Mutations in a minibinder against a Massilia protein

The target is a 3-keto-disaccharide hydrolase domain-containing protein from Massilia.

Target sequence: MVKLTELCSIFASVALLAGCASQGVRPFDNAGELELVSAPGIDPSTVWSRGADGVVKVSGKPAGYIATRASYVNYRMHVEWRWPGKPGNAGVLLHVASGPKDGAWPLSLQVQTKHGFAGDILPMAGAGFAEPLTTAPGAYPAIKGHTGPDSERLVGEWNSADILARDGVIEVSVNGVPQNRVSAVKPAAGRIGFQLEGVPYELRNITITPID

Starting binder sequence: VDDLEEYAEELREQLDTPMEVLHALNARRRASSDGARRRRLSRIMRRAAERYARDQGIDPEAYGAMIMRGFA

Folding the sequences together gives this model.
Amino acid sequence: MVKLTELCSIFASVALLAGCASQGVRPFDNAGELELVSAPGIDPSTVWSRGADGVVKVSGKPAGYIATRASYVNYRMHVEWRWPGKPGNAGVLLHVASGPKDGAWPLSLQVQTKHGFAGDILPMAGAGFAEPLTTAPGAYPAIKGHTGPDSERLVGEWNSADILARDGVIEVSVNGVPQNRVSAVKPAAGRIGFQLEGVPYELRNITITPID
Amino acid sequence: VDDLEEYAEELREQLDTPMEVLHALNARRRASSDGARRRRLSRIMRRAAERYARDQGIDPEAYGAMIMRGFA
Repeated sequence: MVKLTELCSIFASVALLAGCASQGVRPFDNAGELELVSAPGIDPSTVWSRGADGVVKVSGKPAGYIATRASYVNYRMHVEWRWPGKPGNAGVLLHVASGPKDGAWPLSLQVQTKHGFAGDILPMAGAGFAEPLTTAPGAYPAIKGHTGPDSERLVGEWNSADILARDGVIEVSVNGVPQNRVSAVKPAAGRIGFQLEGVPYELRNITITPID
Repeated sequence: VDDLEEYAEELREQLDTPMEVLHALNARRRASSDGARRRRLSRIMRRAAERYARDQGIDPEAYGAMIMRGFA
């Protein structure tokens, strides 16, 4: 009896680990996983497209965001981005709640990808965390600045971020360098988004790996 | 003459994106204690969102409504 229960748990654990750990979710590899959150009637193929080489071209227009349909609570995320032309503003939106609540922007925690600011964390539309902001009270946007040595690469080069979200903590590394950490995050779970704020950019190698 | 229209044009010249302009206008709107000024800023914001939508070839009324709901 106990051995059969242990065997079932072992098989279930092994199957889950093999399925989750080896692949992770690759949201841009499945057209049904993503939606555009913007004005009605916009064809998503005008906003992003994935080429045969796995590079996603994002127009940055109109202002809004691309979001996963699934929600995540504890996860690791890897993302790579590049500014192929002029540098601009974008971001990875974490723990996205439904609907915009600040113009085009949702309740979320942003990991900044704006050129010059990679790894900053922004509490969007009423999101929060325990650590103090680096911006003055009332400043827009509100920012907790990255604190590691500057690790952002030049315009035209690929940047990477590795994000760990677990138990209300978000940790961010940029190009292998720890840059930011916030705790007691609110919301503690939600969808993952990609901000559209005017300038085209490219994405690649995006994975979201749920953990425990 | 209160030149909120000129202020909005200055923001478009100074800021990088239409959403930054809209956020700055909304900050001014939220700071105003005057209902008429708030309504005027709402109209200016709505027109700015519709202008951006027209420039992008998307439905200005639908986009403007979405943006204003986000600031409600």

All structures and effects described here are computed predictions, and none comes from an experiment.

Design 1. What does G70N, in the binder's fourth helix, do to the starting sequence? Prediction: It is expected to make little difference. Gly70 forms backbone-to-backbone hydrogen bonds with Asp102 and Gly103 in a target loop. Asparagine keeps the backbone link to Asp102, still bonds to the backbone of Gly103, and lies against the target's Pro100, Lys101 and Gly103. The extra packing brings no net gain, so the starting design remains the parent sequence.

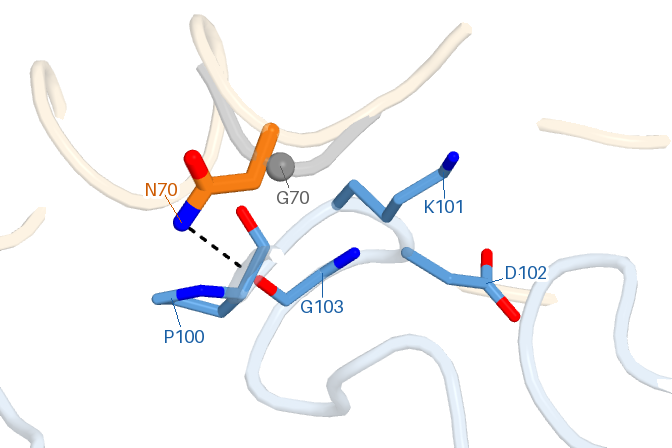
G70N beside the target's Pro100, Lys101, Asp102 and Gly103, with the old residue in gray, the new one in orange and target residues in blue. Dashes in these pictures mark polar contacts in a single prediction; the description keeps to bonds found in a majority of the models.

Design 2. How does Y63W, also in the fourth helix, compare with the parent sequence? Prediction: The two should bind about equally well. The binder's Tyr63 rests on the target's Ala39 and Pro62 and hydrogen-bonds to the backbone of its Ala63. Tryptophan loses that bond but touches all three residues, so a broader ring may make up for the missing polar contact. Tyrosine stays.

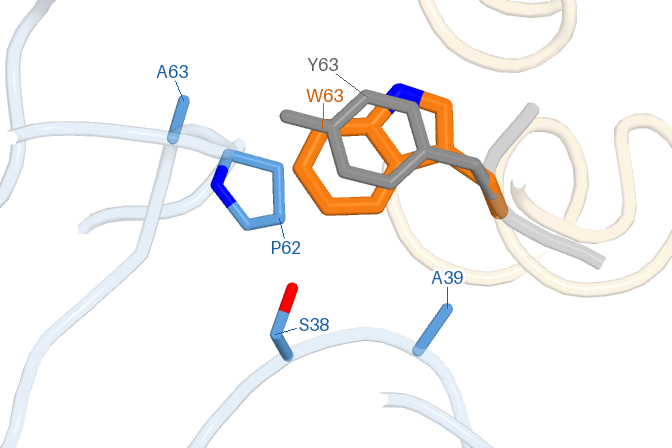
Y63W with the target's Ser38, Ala39, Pro62 and Ala63.

Design 3. What follows from Q56K in the binder's third helix? Prediction: This mutation is expected to hurt. Gln56 only grazes the target's Lys61, and the lysine variant cannot be placed on the target with confidence. A new positive charge near Lys61 could be repelled, though there is no reliable structure to confirm this. The mutation is dropped.

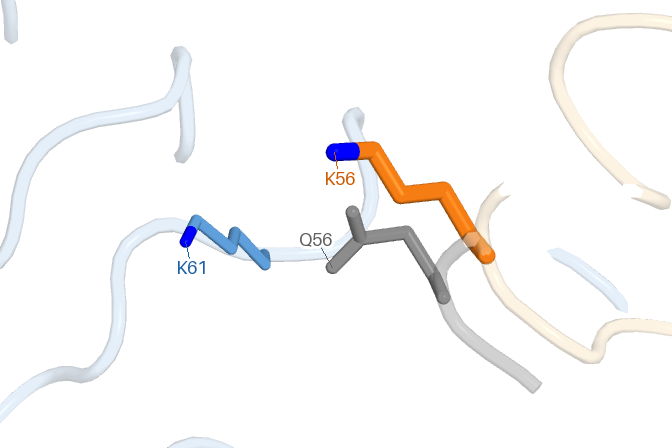
Q56K near the target's Lys61.

Design 4. What is the effect of H23Y in the binder's second helix? Prediction: Binding is expected to suffer. His23 both packs against and hydrogen-bonds to the target's Asp102, Trp105 and Tyr140. With tyrosine, the arrangement of the complex becomes uncertain. Histidine's compact ring can donate and accept hydrogen bonds, and the longer tyrosine probably cannot meet the same partners in the same space. His23 is retained.

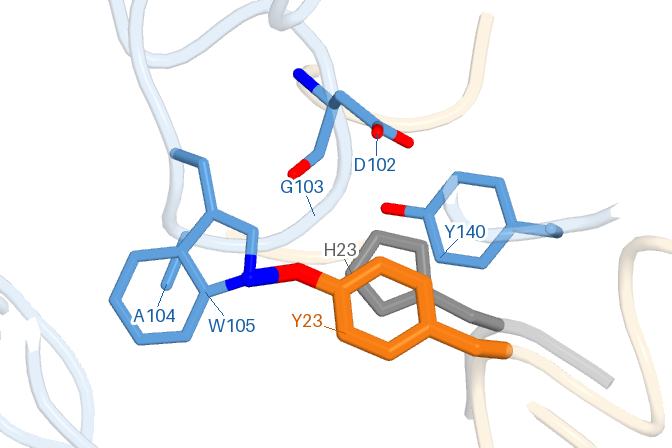
H23Y among the target's Asp102, Gly103, Ala104, Trp105 and Tyr140.

Design 5. How does the binder fare with Y63R? Prediction: Arginine here is expected to hurt. The tyrosine ring covers the target's Ala39 and Pro62, whereas the variant yields no dependable binding position. Since tryptophan is tolerated, the likely explanation is that this nonpolar patch suits an aromatic ring better than a flexible, charged chain. The parent sequence is unchanged.

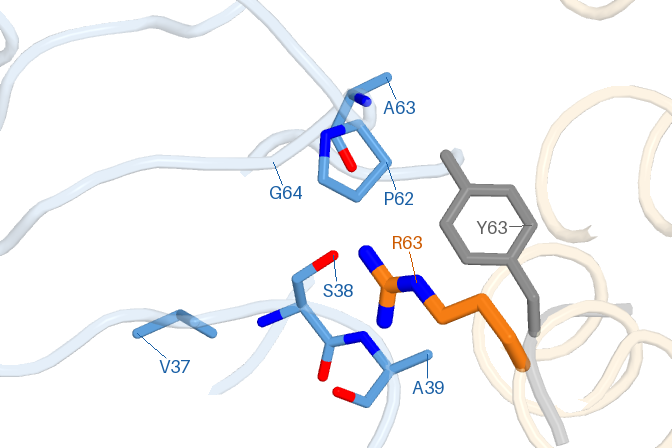
Y63R, laid onto the earlier design's pose, with the target's Val37, Ser38, Ala39, Pro62, Ala63 and Gly64.

Design 6. What happens when Y63F and F71N are made together in the fourth helix? Prediction: The pair is expected to weaken binding. Phenylalanine at 63 lacks tyrosine's hydroxyl, while asparagine at 71 removes a ring that lies against the target's Asp102 and Gly103. No trustworthy complex emerges, and the blame cannot be divided between the mutations. Design 2 does suggest that the hydrogen bond from position 63 is dispensable, at least with a larger ring. Neither mutation is kept.

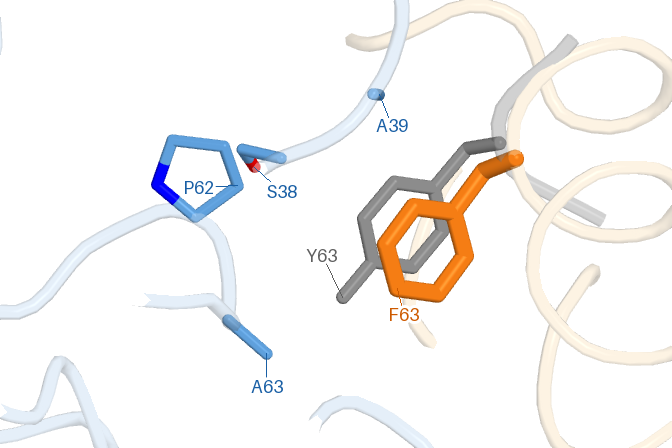
Y63F, one of the two mutations, with the target's Ser38, Ala39, Pro62 and Ala63.

Design 7. What does M66W do in the binder's fourth helix? Prediction: It is expected to help greatly. Met66 touches only the target's Ser38. Tryptophan reaches Val37, Ser38, Ala39, Pro100 and Ala104, and also hydrogen-bonds to the backbone of Ser38. Its broad ring seems to fill a largely nonpolar space between two stretches of the target, with the ring NH offering a polar anchor. The gain comes even though the binder's Thr17 loses its hold on the target's Glu197, and its Met19 leaves the target's Gly103. This design becomes the parent sequence.

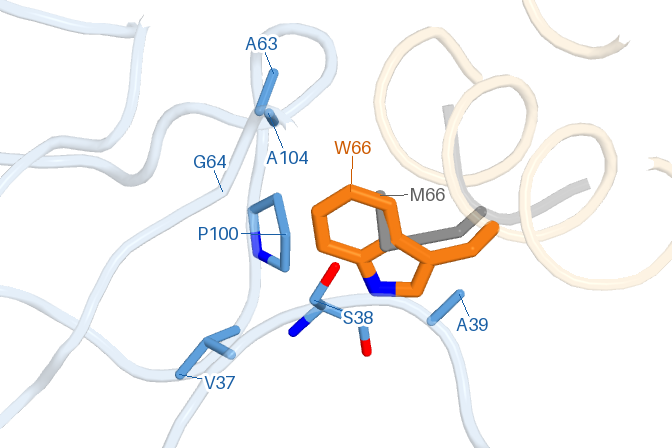
M66W with the target's Val37, Ser38, Ala39, Ala63, Gly64, Pro100 and Ala104.

Design 8. How do H23F and W66Q together affect the new parent sequence? Prediction: They are expected to hurt badly. Phenylalanine cannot make the hydrogen bonds that His23 now forms with the target's Asp102 and Tyr140, and glutamine has far less nonpolar surface than Trp66. The variant has no convincing placement on the target. Either loss could matter, and this design does not separate them. Both mutations are discarded.

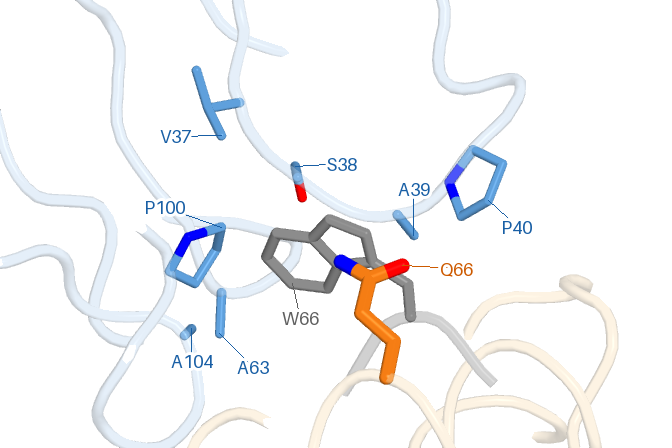
W66Q, one of the two mutations, with the target's Val37, Ser38, Ala39, Pro40, Ala63, Pro100 and Ala104.

Design 9. What comes of G70S in the fourth helix? Prediction: Weaker binding is expected. Serine touches the target's Pro100, Lys101 and Gly103 and bonds to the backbone of Gly103, but glycine's backbone link to Asp102 is gone. The tolerated asparagine of design 1 keeps that link, which suggests that it matters. Elsewhere, the binder's Asp16 gains a salt bridge to the target's Lys114 and its Thr17 returns to the target's Glu197, without rescuing the design. Gly70 stays.

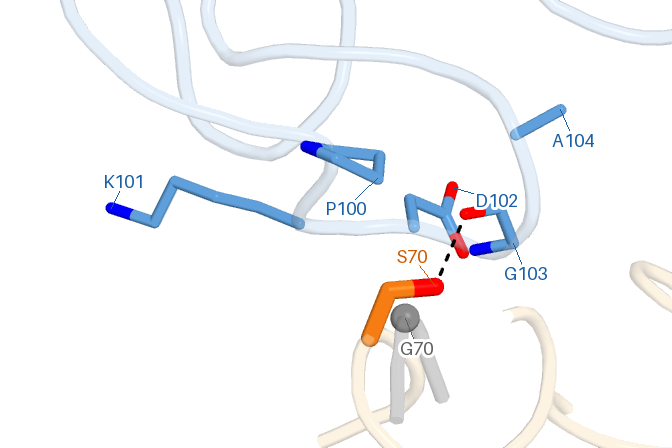
G70S beside the target's loop from Pro100 to Ala104.

Design 10. What is the result of pairing I67V with G70Q in the fourth helix? Prediction: The combination is expected to hurt considerably. Ile67 sits on the target's Ala104, while the shorter valine touches Gly103 instead. Gln70 lies along the target's Pro100, Lys101 and Gly103 but makes neither of glycine's backbone hydrogen bonds. The binder's Tyr52, Ile58 and Trp66 also lose contact with the target's Pro62, Ile42 and Val37, respectively, although the Lys114 and Glu197 contacts of design 9 reappear. The binder may be sitting differently, but neither mutation can be singled out, and neither is kept.

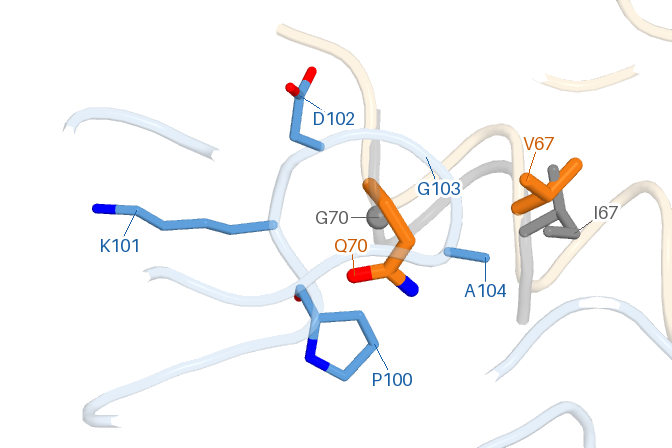
G70Q and I67V beside the target's loop from Pro100 to Ala104.

Design 11. How does the binder respond to T17S, in the loop before its second helix, together with I67L? Prediction: These mutations are expected to help. Thr17 hardly reaches the target's Glu197 in the parent sequence, and serine has no consistent contact. Leu67 keeps isoleucine's contact with the target's Ala104 and adds Gly103, while the binder's Met19 slips off the target's Trp105. Leucine branches farther from the backbone and generally suits helices, so it may fit better here, but neither mutation is tested alone. Both enter the parent sequence.

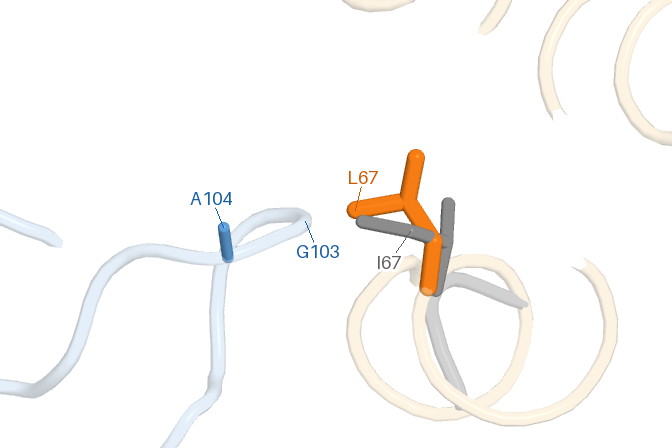
I67L, one of the two mutations, with the target's Gly103 and Ala104.

Design 12. What do M19V, in the second helix, and G70V do together? Prediction: A large loss of binding is expected. In the parent sequence, Met19 touches the target's Ala63 and Gly70 bonds to the backbone of its Asp102 and Gly103. The double mutant cannot be docked reliably. Valine may be too short at 19, or its branching may crowd the close backbone approach at 70, and the two possibilities cannot be told apart. The parent sequence stands.

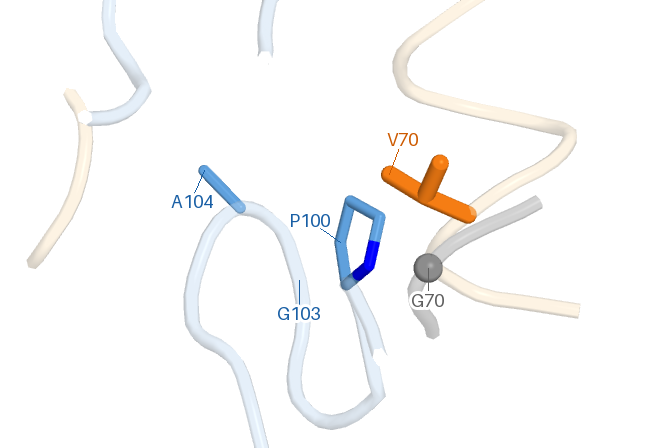
G70V, one of the two mutations, with the target's Pro100, Gly103 and Ala104.

Design 13. What does G70S do now that the parent sequence carries Ser17 and Leu67? Prediction: It is expected to hurt severely, more than in design 9. Serine touches the target's Pro100 and Gly103 and bonds to the backbone of Gly103, but again gives up the backbone link to Asp102. This time no contacts are gained elsewhere, which may account for the larger penalty. Glycine is retained.

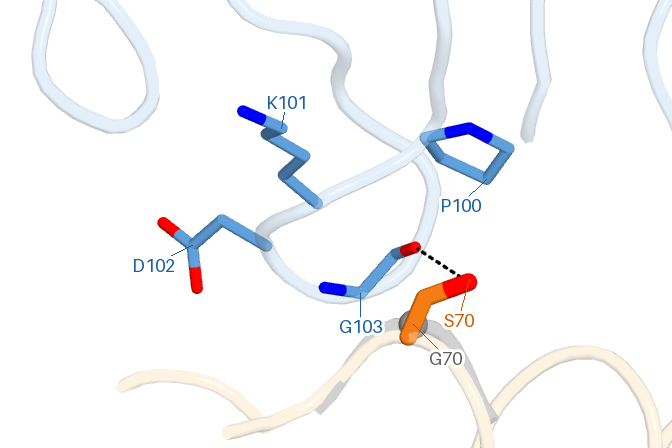
G70S with the target's Pro100, Lys101, Asp102 and Gly103.

Design 14. What is the effect of I58V, in the loop between the binder's third and fourth helices? Prediction: The mutation is expected to help. Isoleucine and the smaller valine both rest on the target's Pro62, so the local contacts do not explain the gain. Farther away, the binder's Met19 moves from the target's Ala63 onto Gly103, Ala104 and Trp105, while its His23 loses packing against Asp102 and a hydrogen bond to Tyr140. A small shift in how the binder sits is one possible cause. Val58 joins the parent sequence.

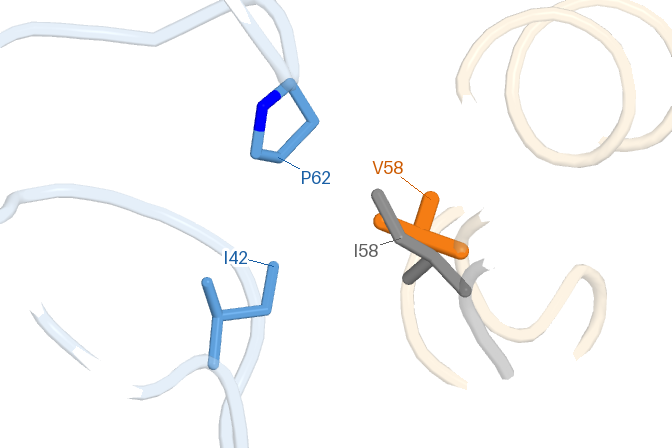
I58V with the target's Ile42 and Pro62.

Design 15. How does F71Y, near the binder's C-terminus, compare with the parent sequence? Prediction: No appreciable change is expected. Both rings lie against the target's Asp102 and Gly103, and the added hydroxyl finds no hydrogen-bond partner on the target. Phe71 stays.

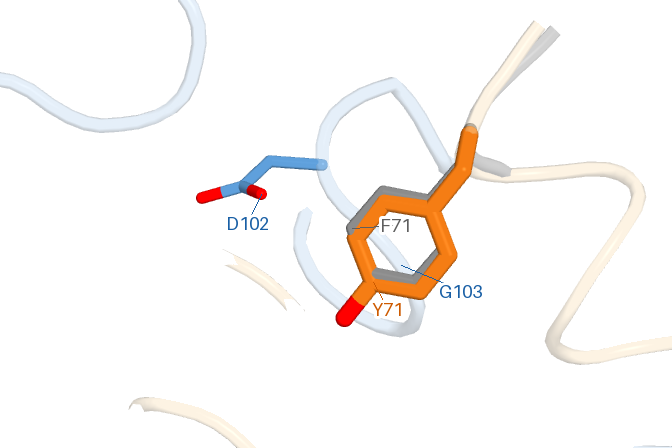
F71Y with the target's Asp102 and Gly103.

The best overall is design 14, which carries T17S, I58V, M66W and I67L. Its interface is modelled with confidence, and it is predicted to bind far better than the starting design.

Final binder sequence: VDDLEEYAEELREQLDSPMEVLHALNARRRASSDGARRRRLSRIMRRAAERYARDQGVDPEAYGAWLMRGFA

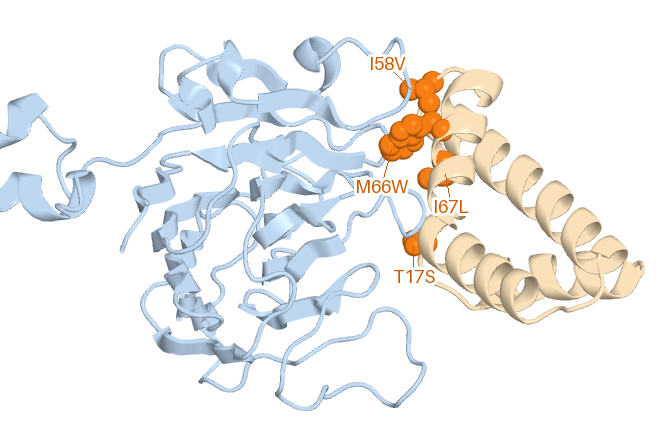
The whole final complex, with the target in pale blue, the binder in pale orange and the side chains that differ from the start as orange spheres.

The predictions favor a binder that covers the target's loops with nonpolar side chains and hydrogen-bonds to their exposed backbone. The clearest preference is for tryptophan at binder position 66, spanning the target's Val37 to Pro40, Pro100 and Ala104 and bonding to Ser38. Position 63 favors a large aromatic ring, tyrosine or tryptophan, over the target's Ala39 and Pro62, and valine is preferred to isoleucine at 58, also against Pro62.

Along the target's loop from Asp102 to Trp105, the favored binder has Met19 and Leu67 for packing, although Leu67 is only assessed alongside Ser17. It has phenylalanine or tyrosine at 71, and histidine at 23 to bond with Asp102 and lie against Tyr140. Glycine at 70 preserves the backbone link to Asp102, and asparagine is the only replacement found to be tolerated, in the starting sequence.

The predictions argue against serine at 70, tyrosine at 23, arginine at 63, and lysine at 56, where the final binder's glutamine touches the target's Pro62 and bonds to the backbone of its Ala63. Contacts with the target's Lys114 and Glu197 appear dispensable, and are not worth pursuing at the cost of the packing and backbone hydrogen bonds made by the binder's fourth helix.